The target is a bacterial UDP-glucose/GDP-mannose dehydrogenase C-terminal domain-containing protein.

Target sequence: MNQTQRTLFVEKILNHFDNNVNGKTFALWGLAFKPRTNDMREAPAITIINTLLSKGAKIKAYDPKAVDEAKTIFGDSIEYSKNNYEALEGADALILVTEWNEFRRPDFDKIKKLLKQPVIFDGRNQYEPKRMYRRGFTYFSIGKAAEISKVITH

Starting minibinder: MPRRRRPPSEAERRDIREEFIEELRENARNRLADYLEAARAGDEEAQRKTVEGFLKSKKNIFREYLRALQ

The predicted pose of the binder on its target:
Amino acid sequence: MNQTQRTLFVEKILNHFDNNVNGKTFALWGLAFKPRTNDMREAPAITIINTLLSKGAKIKAYDPKAVDEAKTIFGDSIEYSKNNYEALEGADALILVTEWNEFRRPDFDKIKKLLKQPVIFDGRNQYEPKRMYRRGFTYFSIGKAAEISKVITH
Amino acid sequence: MPRRRRPPSEAERRDIREEFIEELRENARNRLADYLEAARAGDEEAQRKTVEGFLKSKKNIFREYLRALQ
Repeated sequence: MNQTQRTLFVEKILNHFDNNVNGKTFALWGLAFKPRTNDMREAPAITIINTLLSKGAKIKAYDPKAVDEAKTIFGDSIEYSKNNYEALEGADALILVTEWNEFRRPDFDKIKKLLKQPVIFDGRNQYEPKRMYRRGFTYFSIGKAAEISKVITH
Repeated sequence: MPRRRRPPSEAERRDIREEFIEELRENARNRLADYLEAARAGDEEAQRKTVEGFLKSKKNIFREYLRALQ
């Protein structure tokens, strides 16, 4: 995900919430730059988290390997979850930023149950949009012209 | 107004079964890669977590597709 894609992705998140994320909680799956590393250098998560925090949002993050590195960057400004599902509890949406294999086939019913609303912003295009719509999600991805935004339909 | 179809047709069942098999194959391929990485590092905890994750994903796949075939 290059810098332009990061900016556009964050704009999708902000637009969904009418440019007001103050007091919203976002579950973040992934912190590392890529799977199988703990490296956060140039990680998209840094841009996404900093922007959302600057607008008053709360972050609950999970990553299989990069939590210690994330703590050197963010300290206590974000919450670190023990597993991916704990991050979802009470969150307003899921943001997927690193394509870890353990995120490829979660329990989607459990995701819907734990989120306040079944909203996913997929920064890695890990899921198939038509299947996500069929599963009952409001689902956004990267580089797709056709996005499902329920606020646009009357 | 069209009535919602509950049971899939025979053609739909074939498509569902093909998708189901492909998801099982992808789950196995992706988790094997993670397992081999953990094994090369001598990380027995990561090996065990990968097997656990594989089984959980497989269960999710079965649950979704068995419902779809009803």

Every structure and binding outcome described here is a computed prediction, not a measurement.

Q: What does the mutation E23Q, in the binder's first helix, do?

A: It is predicted to weaken binding greatly. Glu23 lies against the target's Arg105 and forms a salt bridge with it, whereas the mutant cannot be placed reliably on the target. Glutamine is about the same size but neutral, which suggests that the charge matters.

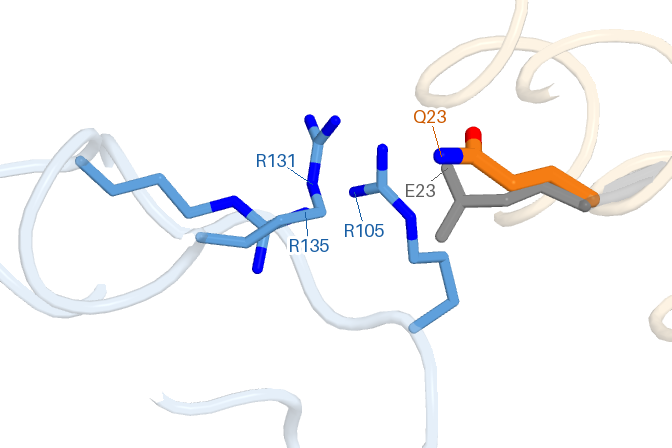
E23Q overlaid on the earlier pose, with the old side chain gray, the new one orange, and target Arg105, Arg131 and Arg135 blue. The close-ups each come from a single predicted structure, whose polar contacts are dashed; the text counts only contacts that most of the models share.

Q: How about A46G, in the second helix?

A: Predicted binding is essentially unchanged. Neither alanine nor glycine makes a lasting contact with the target here, so the methyl group seems dispensable. The starting design remains the running best.

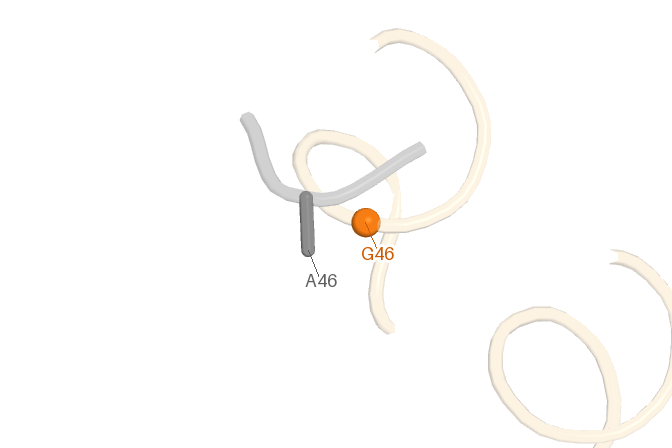
A46G, with no target residue near enough to draw.

Q: How does D34Q, in the first helix, fare?

A: This mutant is expected to be a much weaker binder. Asp34 forms a salt bridge with target Arg36 and rests against target Asn101, to which it hydrogen-bonds. With glutamine, no dependable pose emerges. The lost charge, the added length or both could be responsible.

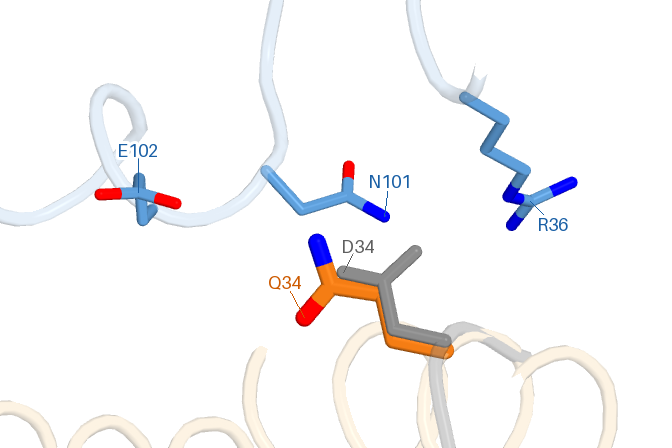
D34Q superimposed on the earlier pose, beside target Arg36, Asn101 and Glu102.

Q: What follows from E64Q, in the second helix?

A: The result is a far poorer predicted binder. Glu64 pairs with the target's Arg105 and Arg135, and the mutant's placement is uncertain. An amide can hydrogen-bond to arginine, but that apparently cannot replace the attraction of opposite charges.

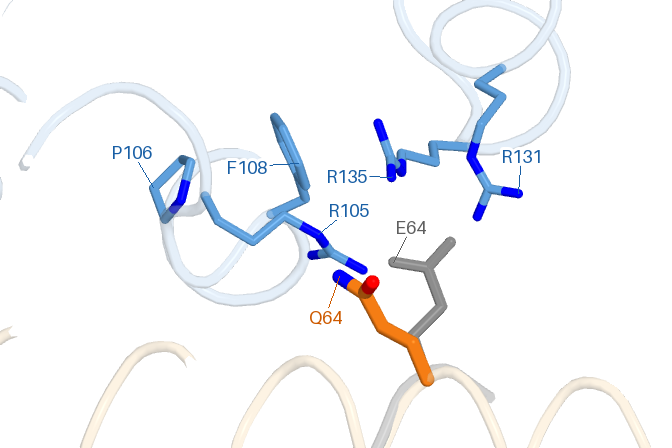
E64Q laid onto the earlier pose, with target residues including Arg105 and Arg135.

Q: And E64L, at the same position?

A: It too is predicted to weaken binding sharply, leaving no trustworthy pose. Leucine offers hydrophobic surface but cannot form the salt bridges to those arginines. Since polar and nonpolar replacements both suffer, negative charge is probably what this position supplies.

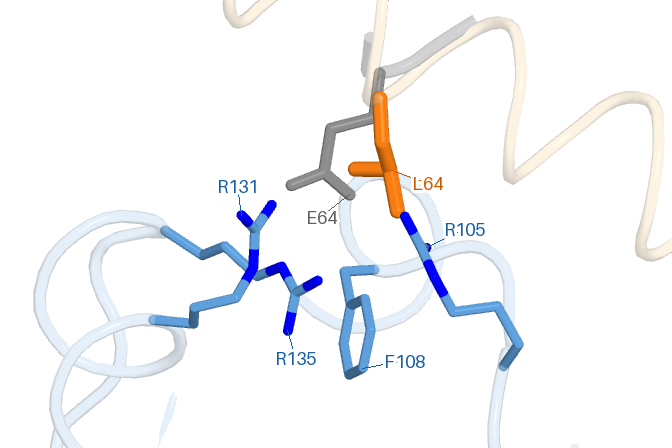
E64L laid onto the earlier pose, near target Arg105, Phe108, Arg131 and Arg135.

Q: What happens with N30Y, in the first helix?

A: The mutant is expected to be a much stronger binder. Asn30 sits against target Asn101 and Arg104, with a backbone hydrogen bond to the former. Tyr30 loses that bond but keeps the same neighbours, and its broad ring plausibly covers their flat amide and guanidinium groups more fully. This mutant becomes the running best.

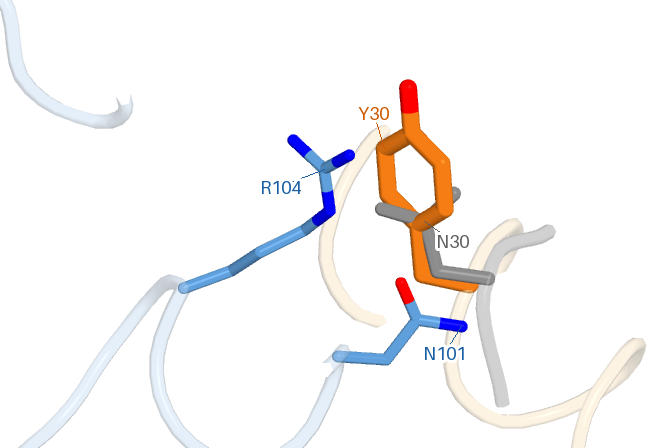
N30Y beside target Asn101 and Arg104.

Q: With Tyr30 in place, what does N60A do in the second helix?

A: It is predicted to strengthen binding. In the running best, Asn60 touches target Asp107 but no longer makes its original hydrogen bonds to the backbone of target Arg105 and Pro106. Alanine keeps the Asp107 contact, perhaps while avoiding the cost of burying an unpaired amide. Elsewhere, binder Glu19 regains a salt bridge to target Arg131. The running best now carries N30Y and N60A.

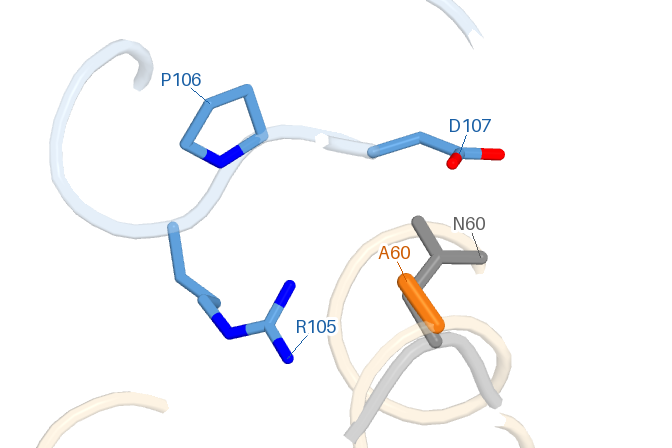
N60A with target Arg105, Pro106 and Asp107.

Q: What is the effect of A46S, in the second helix?

A: The mutant is neither a better nor a poorer predicted binder, and is set aside. Serine grazes target Lys65 where alanine has no regular partner, but so faint a touch seems to add little.

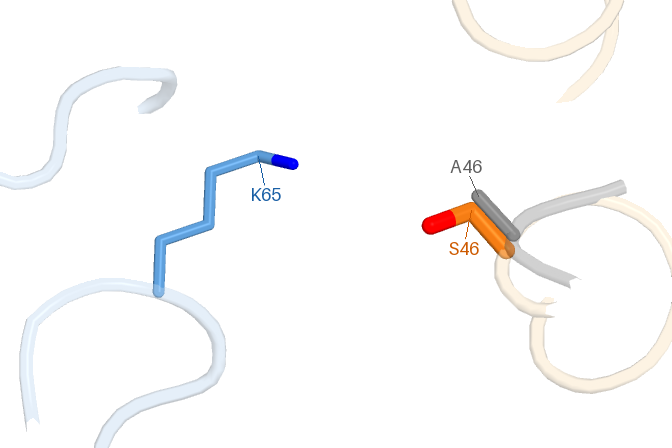
A46S near target Lys65.

Q: How does L36V, in the first helix, compare?

A: Expected binding stays about level, so Leu36 is retained. Neither leucine nor the smaller, branched valine consistently reaches the target.

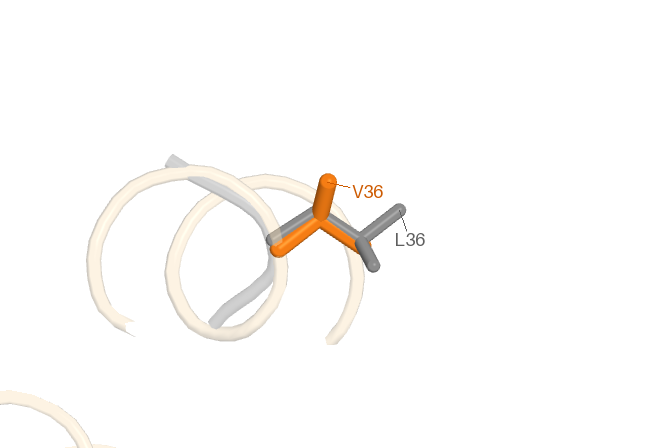
L36V, with no target residue within drawing range.

Q: What about K49R, in the second helix?

A: It makes no appreciable difference to predicted binding and is not kept. Lys49 has no stable target contact, while arginine brushes target Pro64 and Glu102. Meanwhile, binder Ser57 stops pressing against target Arg105. These changes may be minor, or may cancel.

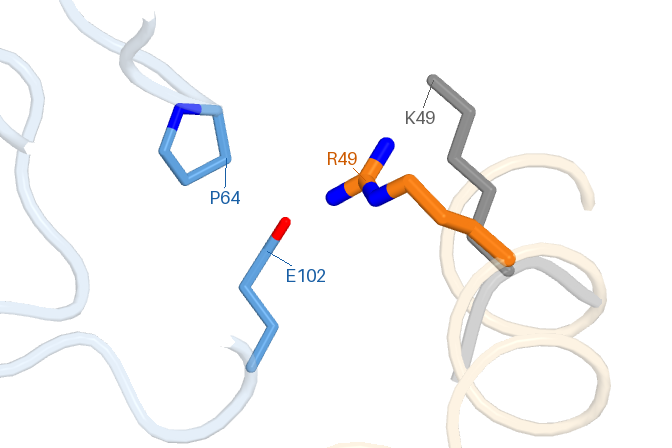
K49R near target Pro64 and Glu102.

Q: What comes of R67E, near the end of the second helix?

A: This mutant is a poorer predicted binder. Arg67 forms a salt bridge with target Asp109, and glutamate puts a negative charge beside that same acid. Exchanging attraction for repulsion probably explains the decline.

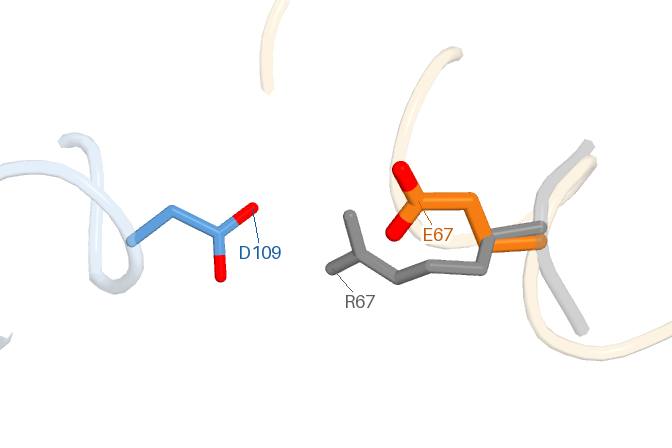
R67E beside target Asp109.

Q: And R3P, in the loop at the binder's N-terminus?

A: It is expected to bind about as well as the running best, which stays as it is. Proline removes a charge and restricts the backbone, but neither residue engages the target in a sustained way.

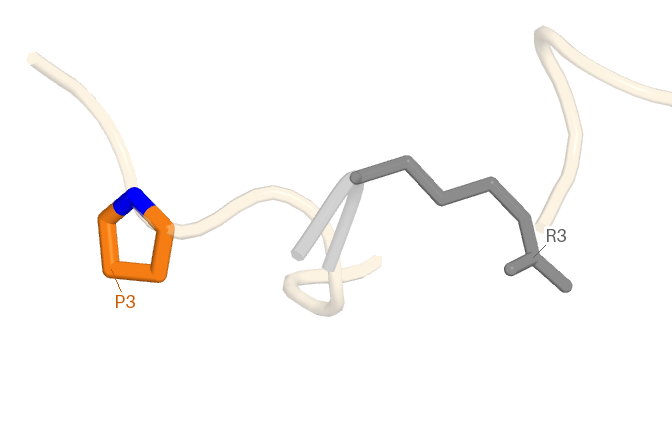
R3P, with the old binder laid onto the new pose and no target residue close enough to show.

Q: Back in the first helix, what does E23D do?

A: Predicted binding holds roughly steady. In the running best, Glu23 leans on target Arg105 and forms salt bridges with Arg105, Arg131 and Arg135. The shorter aspartate gives up the packing and the Arg135 bridge but keeps the others. Target Arg131 also trades binder Glu22 for Glu64 as a partner. Set beside E23Q, this suggests that charge matters more than length here. With no gain, Glu23 stays.

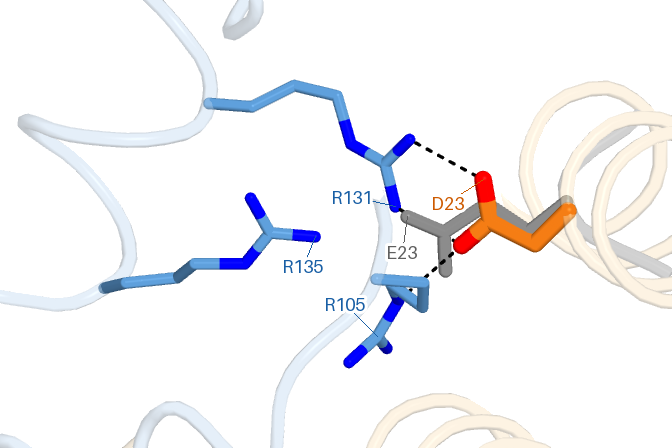
E23D among target Arg105, Arg131 and Arg135.

Q: How does the design respond to I61E, in the second helix?

A: A much weaker binder is expected. Ile61 nestles against target Arg105, and the mutant finds no convincing pose. Although an acid might seem to suit an arginine, this spot probably needs nonpolar packing, and another carboxylate may repel the binder's nearby acids.

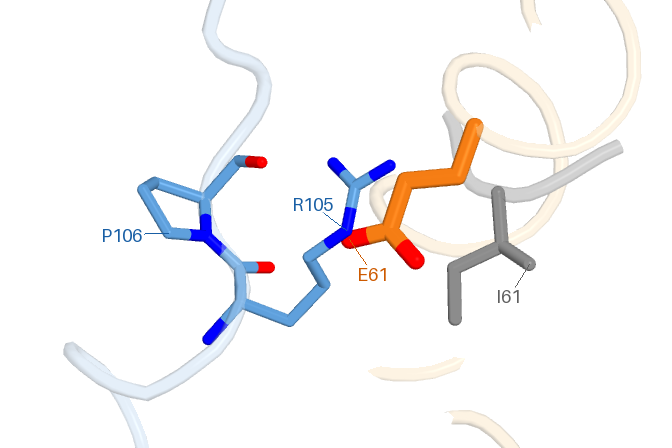
I61E overlaid on the earlier pose, beside target Arg105 and Pro106.

Q: What does E19D, in the first helix, bring?

A: It is predicted to weaken binding substantially. Glu19 lies along target Arg131 and pairs with Arg131, Arg134 and Arg135. Aspartate loses the Arg135 bridge, and the binder shifts. Its Glu23 packs against target Arg131 instead of Arg105, while its Glu26 takes over Glu23's salt bridge to Arg131. Binder Tyr30 leaves target Asn101, and binder Glu64 approaches the like-charged target Asp109. Glutamate's reach at position 19 seems to keep the wider interface aligned.

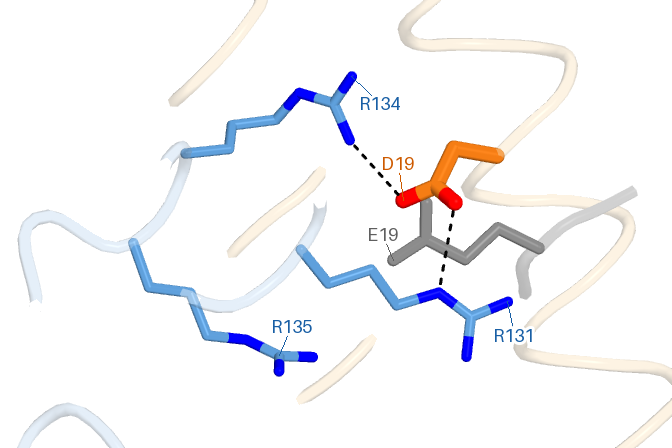
E19D with target Arg131, Arg134 and Arg135.

Q: What about E23R, also in the first helix?

A: It gives a far poorer predicted binder. Glu23's salt bridges to target Arg105, Arg131 and Arg135 are no longer possible, and the mutant has no well-defined placement. Repulsion among positive charges is the likely cause, consistent with aspartate being tolerated here and glutamine not.

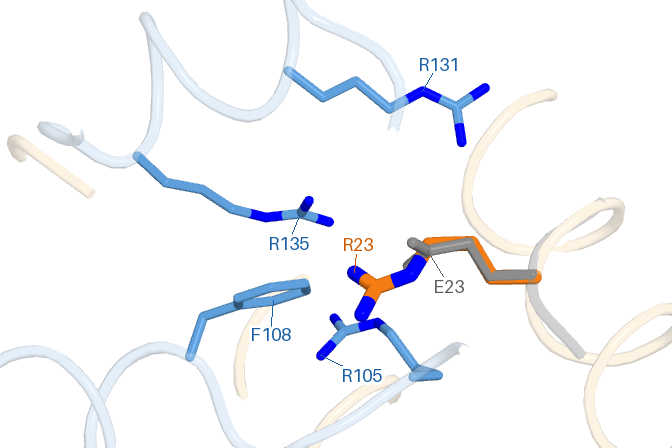
E23R superimposed on the earlier pose, among target Arg105, Phe108, Arg131 and Arg135.

Q: Further along that helix, how does D34E fare?

A: This mutation is predicted to weaken binding greatly. In the running best, Asp34 touches and hydrogen-bonds to target Asn101, whereas glutamate only touches it. Packing is also lost between binder Tyr30 and target Asn101, and between binder Glu37 and target Arg36, though binder Glu64 settles against target Arg135. Both D34E and D34Q lengthen the side chain, so aspartate's short reach may be what fits.

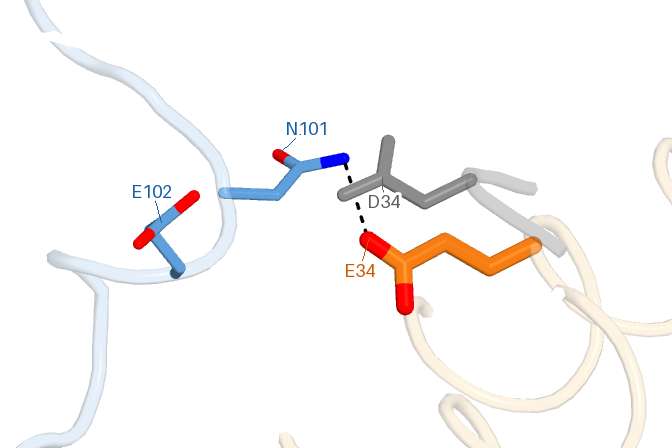
D34E beside target Asn101 and Glu102.

The best design overall carries N30Y and N60A, and is expected to be a much stronger binder than the starting design.

Final sequence: MPRRRRPPSEAERRDIREEFIEELRENARYRLADYLEAARAGDEEAQRKTVEGFLKSKKAIFREYLRALQ

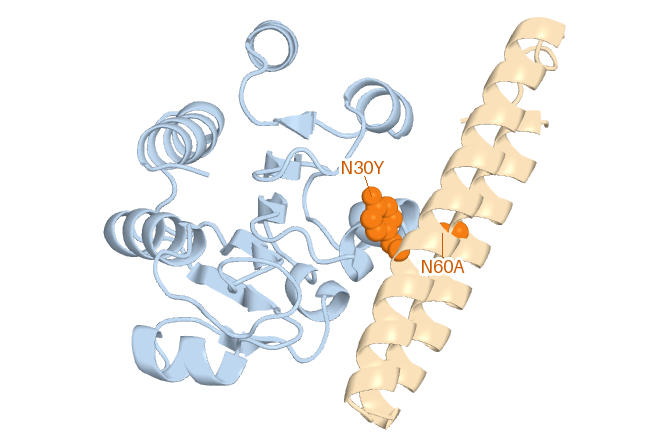
The final complex, with the target pale blue, the binder pale orange, and the changed side chains Tyr30 and Ala60 as orange spheres.

What, then, does this target want from a binder? The predictions favor acids facing its Arg105, Arg131, Arg134 and Arg135: glutamate at binder positions 19 and 64, and either glutamate or aspartate at 23. The target's Asp107 and Asp109 call for the opposite charge, supplied by binder Arg63 and Arg67.

Around these charges, the predictions favor tyrosine at binder position 30 against target Asn101 and Arg104, a short hydrogen-bonding aspartate at 34, a small alanine at 60, and nonpolar isoleucine at 61 against target Arg105. The mutations tried at 3, 36, 46 and 49 matter little. The changes to avoid are removing the negative charge at 23 or 64, reversing the charge at 23 or 67, putting an acid at 61, shortening Glu19 and lengthening Asp34.